Engineer: What surface of the target, a bacterial DUF4143 domain-containing protein, does this 86-residue minibinder cover?

Target sequence: MAGPGLEGLVAQHLRAWIAYGNNACRLHYWRTKSGQEVDFVVYGPDTFVALEVKNGTVLCNRDVAALRAFREEYPEAQVCLLYRGAEPLRISDVLCLPCEPFLRRLHPARPLWAACEP

Starting binder: KRLTSEELVSKDDKGSPLSEEELAELDAQLSKLSKEEQIKTLLFEIETFTRMFIQAAKAAPSEKGEKAFKEDMSNLISRLIKVLNQ

Computed backbone of the complex, before any changes:
Amino acid sequence: MAGPGLEGLVAQHLRAWIAYGNNACRLHYWRTKSGQEVDFVVYGPDTFVALEVKNGTVLCNRDVAALRAFREEYPEAQVCLLYRGAEPLRISDVLCLPCEPFLRRLHPARPLWAACEP
Amino acid sequence: KRLTSEELVSKDDKGSPLSEEELAELDAQLSKLSKEEQIKTLLFEIETFTRMFIQAAKAAPSEKGEKAFKEDMSNLISRLIKVLNQ
């Protein structure tokens, strides 16, 4: 498990995945007028993945609310929450994964979502 | 309608190496850690970035990817050396 700054660590790895894979994806964030935010949205011809990052080991329904709102707006998107816990979970139908194993599964020549399907 | 311009805001999208902003954030986070934790963090990033580069180069070598990797390693290794010298 990485130390403080988990969101920054994820950002750095996503940019590396894009740059090293030389793909047409772009890295975005999503914010609504009501104040909902999703940390990362990777969007490209074959990629539509939204990732939220929580710097903690315990999750509740509130932690996945923005991803649920995102998926309601964009049903075709794949969504995942990354956190400091040790176990894969589902909270309100949102997949929640240990962050460090996710980062270790990133593969620039495979779909981004493959890192969410070990 | 997939995404709207009002709700989607691009981060640094050049697919480039670690930006000055990202490096500043890395430095800020490292400063909060013990020497041992700093070393572990830097080694983790060096390891994972190197693996991703090798994977990408085997599948489809690119000049853009090679340039980005060289800059990332330069930035990460220089910081590791500084920490080791403390």
């Amino acid at each position: 498990m990485a130390g403080p700054g988990l969101e920054g660590l994820v950002a750095q790895h996503l940019r590396a995945w894009i740059a090293y894979g030389n793909n047409a994806c772009r890295l975005h964030y999503w914010r609504t007028k009501s104040g909902q935010e999703v940390d990362f949205v990777v969007y490209g011809p074959d990629t539509f993945v939204a990732l939220e990052v929580k710097n903690g080991t315990v999750l509740c329904n509130r932690d996945v609310a923005a991803l649920r709102a995102f998926r309601e707006e964009y049903p075709e998107a794949q969504v995942c929450l990354l956190y400091r816990g040790a176990e894969p979970l589902r909270i309100s139908d949102v997949l929640c994964l240990p962050c460090e194993p996710f980062l270790r599964r990133l593969h620039p020549a495979r779909p981004l979502w493959a890192a969410c399907e070990p | 309608k997939r995404l709207t311009s009002e709700e989607l805001v691009s981060k640094d999208d050049k697919g480039s190496p670690l930006s000055e902003e990202e490096l500043a954030e890395l430095d800020a986070q490292l400063s909060k850690l013990s020497k041992e934790e700093q070393i572990k963090t830097l080694l983790f990033e060096i390891e994972t970035f190197t693996r991703m580069f090798i994977q990408a180069a085997k599948a489809a070598p690119s000049e853009k990817g090679e340039k980005a990797f060289k800059e990332d390693m330069s930035n990460l290794i220089s910081r590791l050396i500084k920490v080791l010298n403390q």

Analyst: It covers a helical face and the neighbouring strands. The binder's third helix lies across target L9, H13, Y20 and the stretch from L103 to P108, while its N-terminal segment runs beside target L27 to R31. Every structure and outcome here is a computational prediction, and none comes from an assay.

Engineer: The first round is S62N, at a binder loop serine that rests against target N22. How does it fare?

Analyst: It ranks about level with the starting design. The asparagine keeps that contact and adds a hydrogen bond to the backbone of target Y20. A bond at the rim may gain little, since water can satisfy the same groups. The start remains the running best.

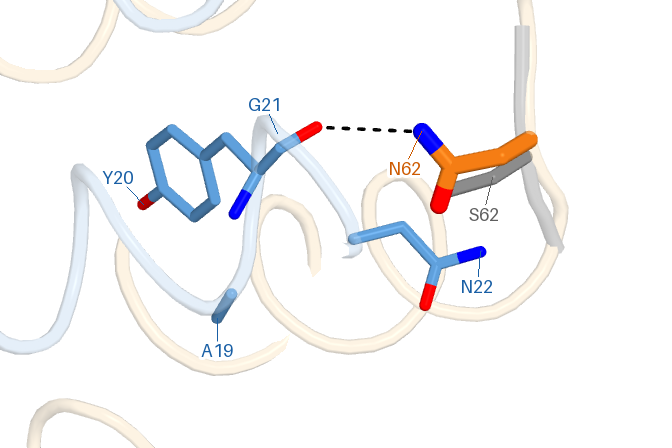
S62N near target Y20 and N22, with the old side chain in gray, the new one in orange and target residues in blue. In every panel, a dashed line is a polar contact in that particular model; the text follows the consensus of the predictions, so the two can differ.

Engineer: Binder M52, in the third helix, touches target H13, W17, L106 and P108. What about M52L?

Analyst: Predicted binding is essentially unchanged, so methionine stays. Leucine keeps target L106 and picks up Y20, but gives up the others. One set of hydrophobic contacts seems to substitute for another.

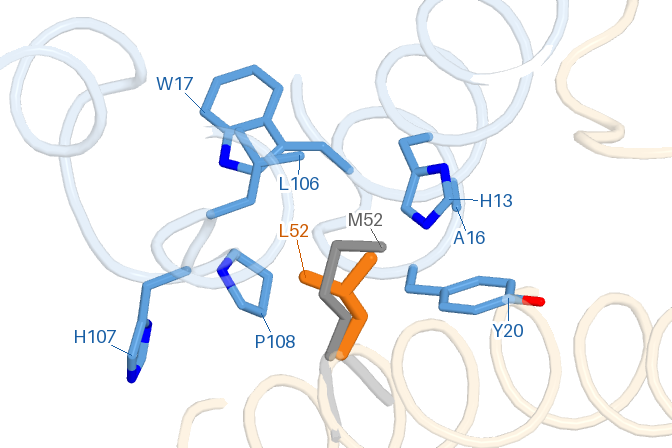
M52L among target H13, W17, Y20, L106 and P108.

Engineer: On the same helix, binder T48 forms a hydrogen bond with target H13. What does T48Y do?

Analyst: It ranks far worse and is dropped. The tyrosine bonds to the backbone of target H13 and lies against H13 and L106, but binder F49 loses its contacts with target Q12 and H13. The ring is probably too bulky for this spot and disturbs the fit next door.

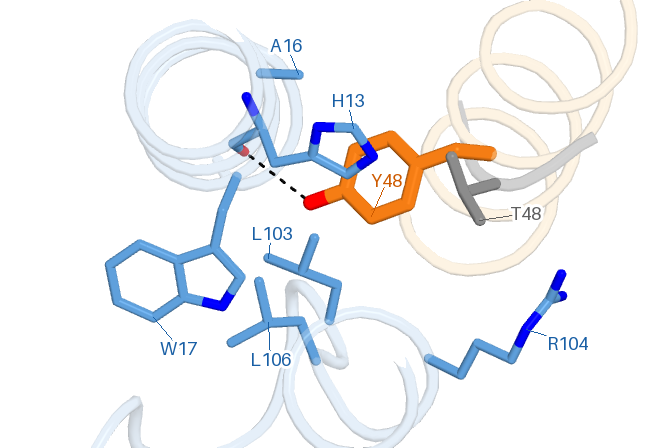
T48Y beside target H13, L103 and L106.

Engineer: Suppose binder M52, with its contacts to target H13, W17, L106 and P108, gets the shorter replacement M52V?

Analyst: The score hardly distinguishes it from the running best, which stands. Valine touches target Y20 and P108. Together with leucine, it suggests that this position accepts hydrophobic side chains of several shapes.

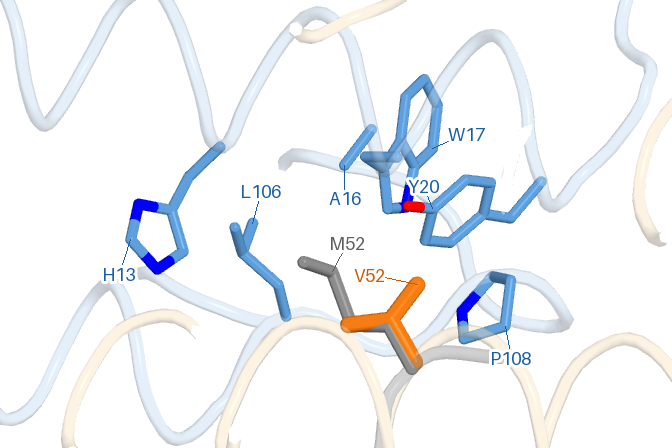
M52V with target W17, Y20, L106 and P108.

Engineer: Binder L8, in the first helix, sits against target H28 and V41. How does L8G compare?

Analyst: It ranks about the same and is not kept. Glycine only grazes target Y29 and W30, while binder L3 and S10 make new contacts with target H28. Those neighbours may make up for the missing side chain.

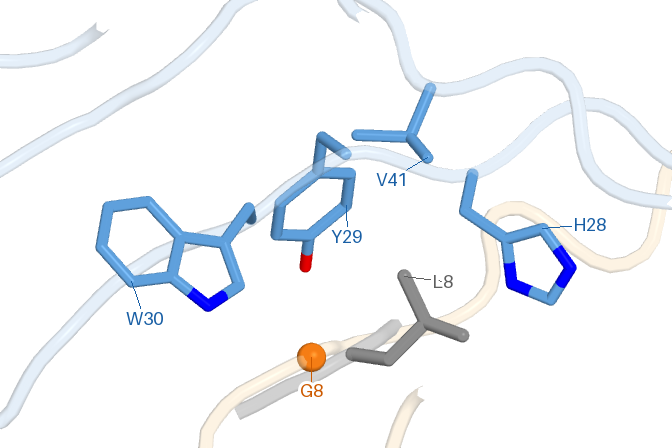
L8G near target H28, Y29, W30 and V41.

Engineer: Next is P17E. This binder proline has no persistent contact with the target.

Analyst: Predicted binding is stronger, and P17E becomes the running best. The glutamate lies against target R26 and forms a salt bridge with it. The pose also shifts: binder L18 reaches target L27, binder L8 meets target Y74, and binder E7 loses its hydrogen bonds to target R31 and Y74, along with its unfavourable closeness to target E73.

The charge pairing is a likely contributor. Removing proline also restores a backbone NH and frees the chain, which may help this segment lie as a strand along the target's. This replacement alone cannot separate the two effects.

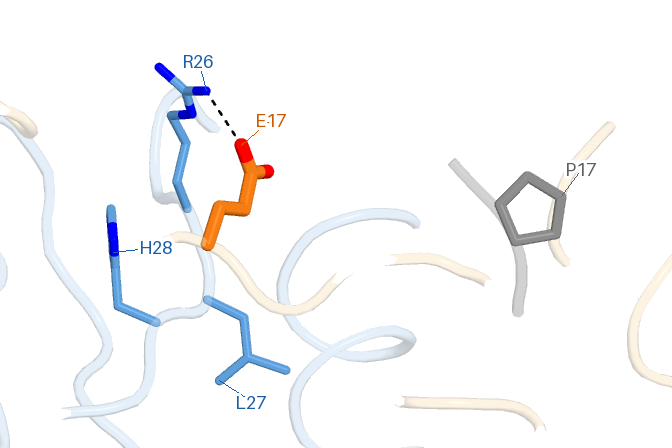
P17E beside target R26, L27 and H28, with the earlier binder superimposed.

Engineer: With E17 carried forward, what about Q55L? Binder Q55, in the third helix, touches target H107 and P108.

Analyst: The ranking barely moves, so glutamine stays. Leucine retains only target H107, and binder R51 loses its hydrogen bond to the backbone of target L103. Extra hydrophobicity appears to bring no net benefit at this edge.

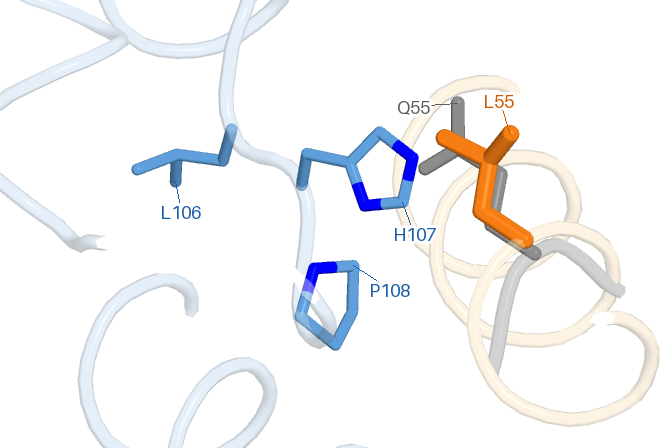
Q55L near target L106, H107 and P108.

Engineer: Binder G65, in the fourth helix, just brushes target A19 and Y20. What happens with G65A?

Analyst: It is comparable by the score and is set aside. The new methyl group rests on target Y20, but binder S62 and K64 lose touch with target N22. The gain and losses may cancel.

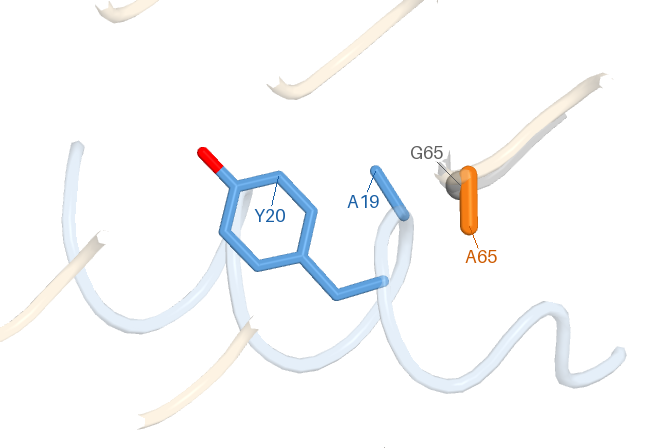
G65A beside target A19 and Y20.

Engineer: Binder F44, in the third helix, nestles among target L9, H13, E100, L103 and R104. How does F44D do?

Analyst: It is inferior by the score, so phenylalanine stays. Aspartate forms a salt bridge with target R104, but it sits near the like charge of target E100, and binder E47 loses its own bridge to R104. The pose shifts too, restoring the starting design's backbone bonds from binder E7 and V9 to target R31 and Y29. The likely lesson is that a small charged group cannot replace a ring covering this partly hydrophobic patch.

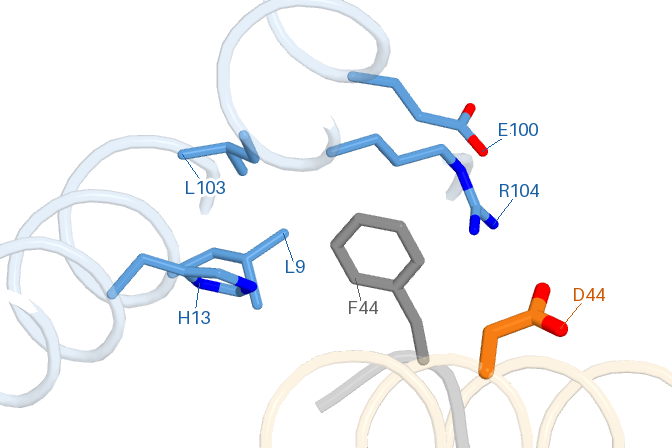
F44D among target L9, H13, E100, L103 and R104.

Engineer: In the running best, binder S16 lies in a strand, touching target Y29 and pairing with it backbone to backbone. What does S16L change?

Analyst: Little in predicted binding, and it is not adopted. Leucine keeps both the pairing and the contact. Since the hydrogen bonding uses main-chain atoms, the side chain probably matters little.

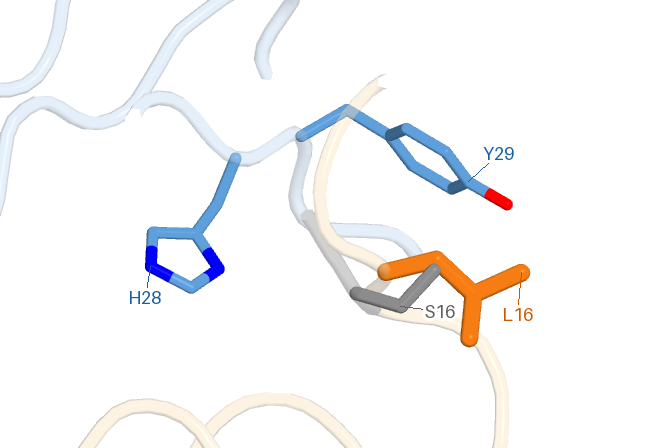
S16L beside target H28 and Y29.

Engineer: Binder K1 has no lasting target contact in the running best. What about reversing its charge with K1D?

Analyst: The two rank alike, and lysine stays. Aspartate finds no regular partner either, and binder L8 loses its contact with target Y74. The terminus seems too loosely engaged for its charge to count.

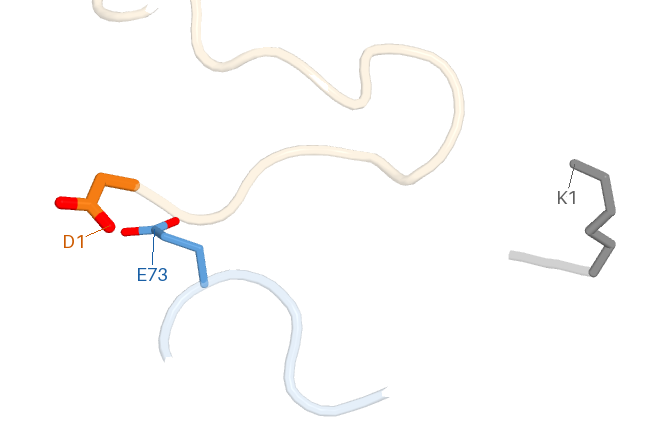
K1D with target E73, the earlier binder superimposed.

Engineer: Binder D13, in a loop, now makes only glancing contact with target K33. How does D13K fare?

Analyst: It is neither superior nor inferior by the score, so it is left behind. The lysine settles on no target residue, which suggests that this position mostly faces solvent.

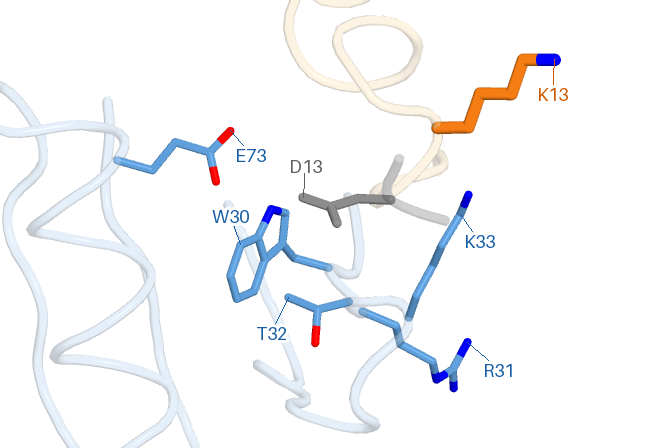
D13K near target R31, T32, K33 and E73.

Engineer: Back at binder S16, with its backbone pairing and contact to target Y29, what does S16A give?

Analyst: Much the same predicted binding, and serine is retained. Alanine preserves both interactions. Serine, leucine and alanine all behave similarly, as expected if the backbone does the work.

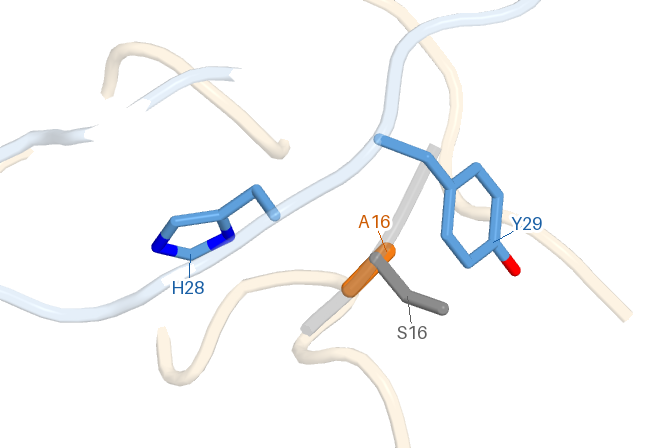
S16A next to target H28 and Y29.

Engineer: Binder E45, in the third helix, leans against target L9. What about E45Q?

Analyst: It ranks on a par with the running best, which is unchanged. Glutamine still touches target L9, though binder L8 loses target Y74. The contact at position 45 probably depends on the side chain's carbon atoms more than its charge.

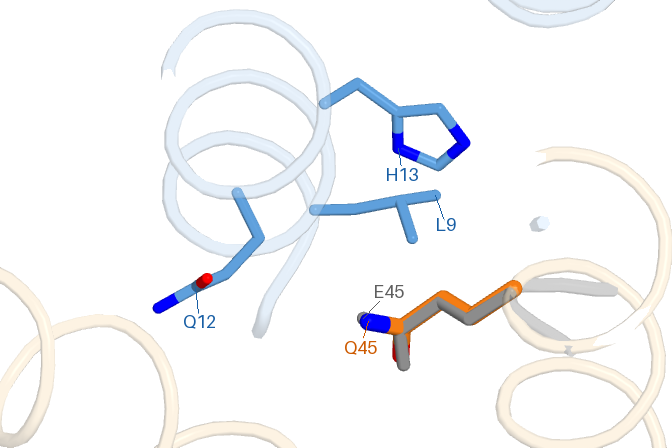
E45Q with target L9, Q12 and H13.

Engineer: Binder S5, in the first helix, lightly skims target R26, H28 and Y43. How does S5G compare?

Analyst: Predicted binding holds about steady, and the replacement is not kept. Glycine has no consistent target contact, so the serine's faint ones apparently contribute little in this design.

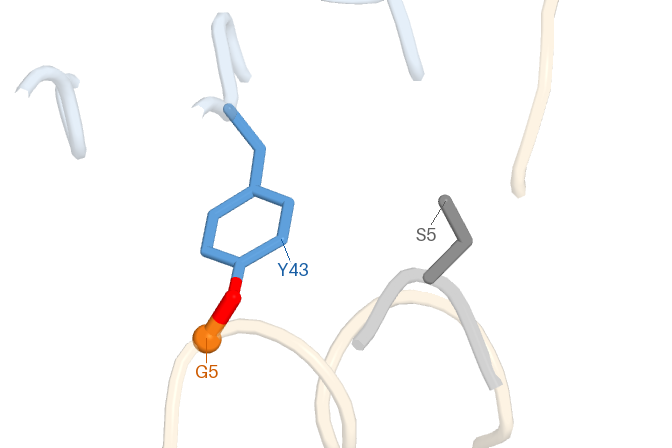
S5G near target Y43, with the earlier binder superimposed.

Engineer: What if binder D13, which only grazes target K33, keeps its charge but grows longer, as D13E?

Analyst: The ranking is again about even, and aspartate stays. Glutamate makes only a faint contact, with target Y43. Neither length nor charge seems to matter much at this loop position.

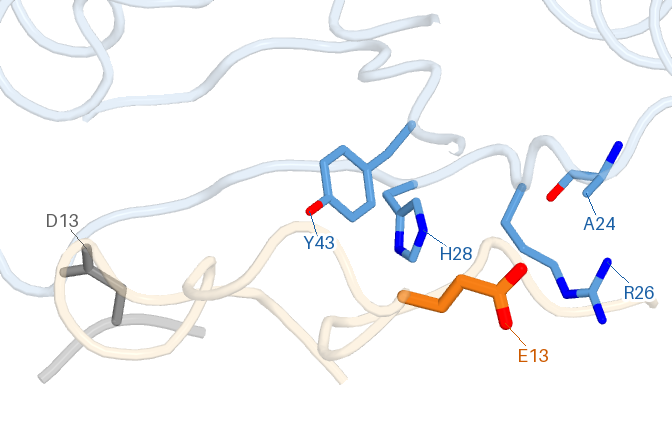
D13E with target R26, H28 and Y43, the earlier binder superimposed.

Engineer: Binder G15, in the strand, makes marginal contact with target Y29, W30 and R31. What does G15I do?

Analyst: It is superior by the score and becomes the running best. Isoleucine fits against target H28, W30 and Y74. Binder R2 also gains target Y43 and P45, and binder S5 gains target R26, while binder L3 loses target Y74. The side chain probably fills space among aromatic rings that glycine leaves empty, and its branched shape suits a strand.

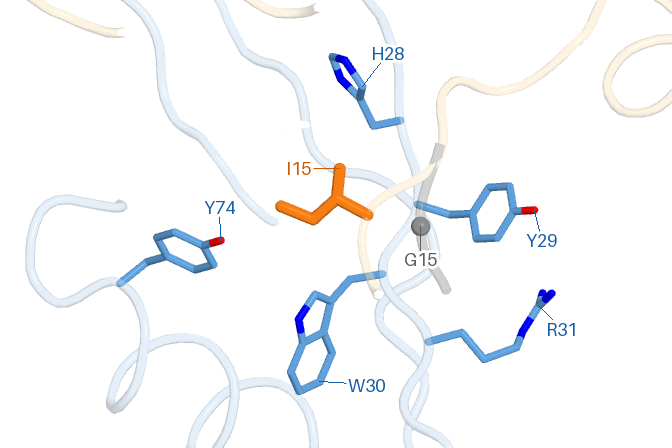
G15I among target H28, W30 and Y74.

Engineer: Which design comes out best overall?

Analyst: The one carrying P17E and G15I. It ranks far better than the start, and its interface is predicted with confidence.

Final binder: KRLTSEELVSKDDKISELSEEELAELDAQLSKLSKEEQIKTLLFEIETFTRMFIQAAKAAPSEKGEKAFKEDMSNLISRLIKVLNQ

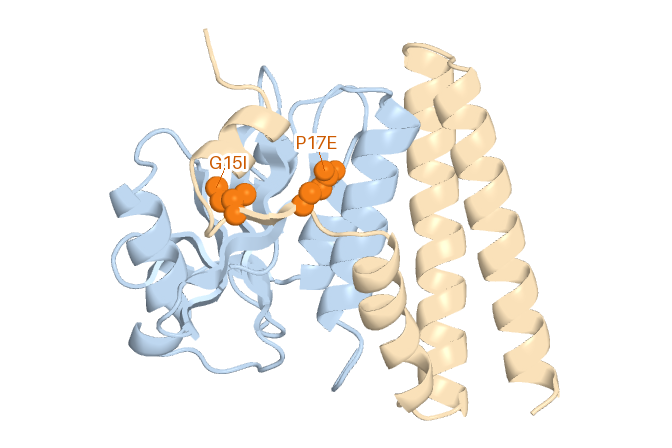
The whole final complex, with the target in pale blue, the binder in pale orange and the side chains that differ from the start as orange spheres.

Engineer: So what does this target want from a binder?

Analyst: The predictions favor two connected sets of contacts. One is a strand paired with the target's own, with binder K14, S16 and L18 bonding backbone to backbone with target R31, Y29 and L27. Here they favor a branched hydrophobic residue at binder position 15, against target H28, W30 and Y74, and glutamate at 17, facing target R26. Glycine and proline, respectively, do less well in those places.

The other is a helix across the target's helical face. The predictions favor keeping aromatic binder F44 over target L9 and L103, and small, polar T48 beside target H13, while position 52 accepts methionine, leucine or valine. Binder F49, F53 and F69 surround target Y20, and binder E47 and R51 engage target R104, although no round tests those residues.

They argue against aspartate at binder position 44 and a bulky ring at 48, even though each brings new contacts. The replacements tried at peripheral positions such as 1, 5, 13 and 62 leave predicted binding about where it is.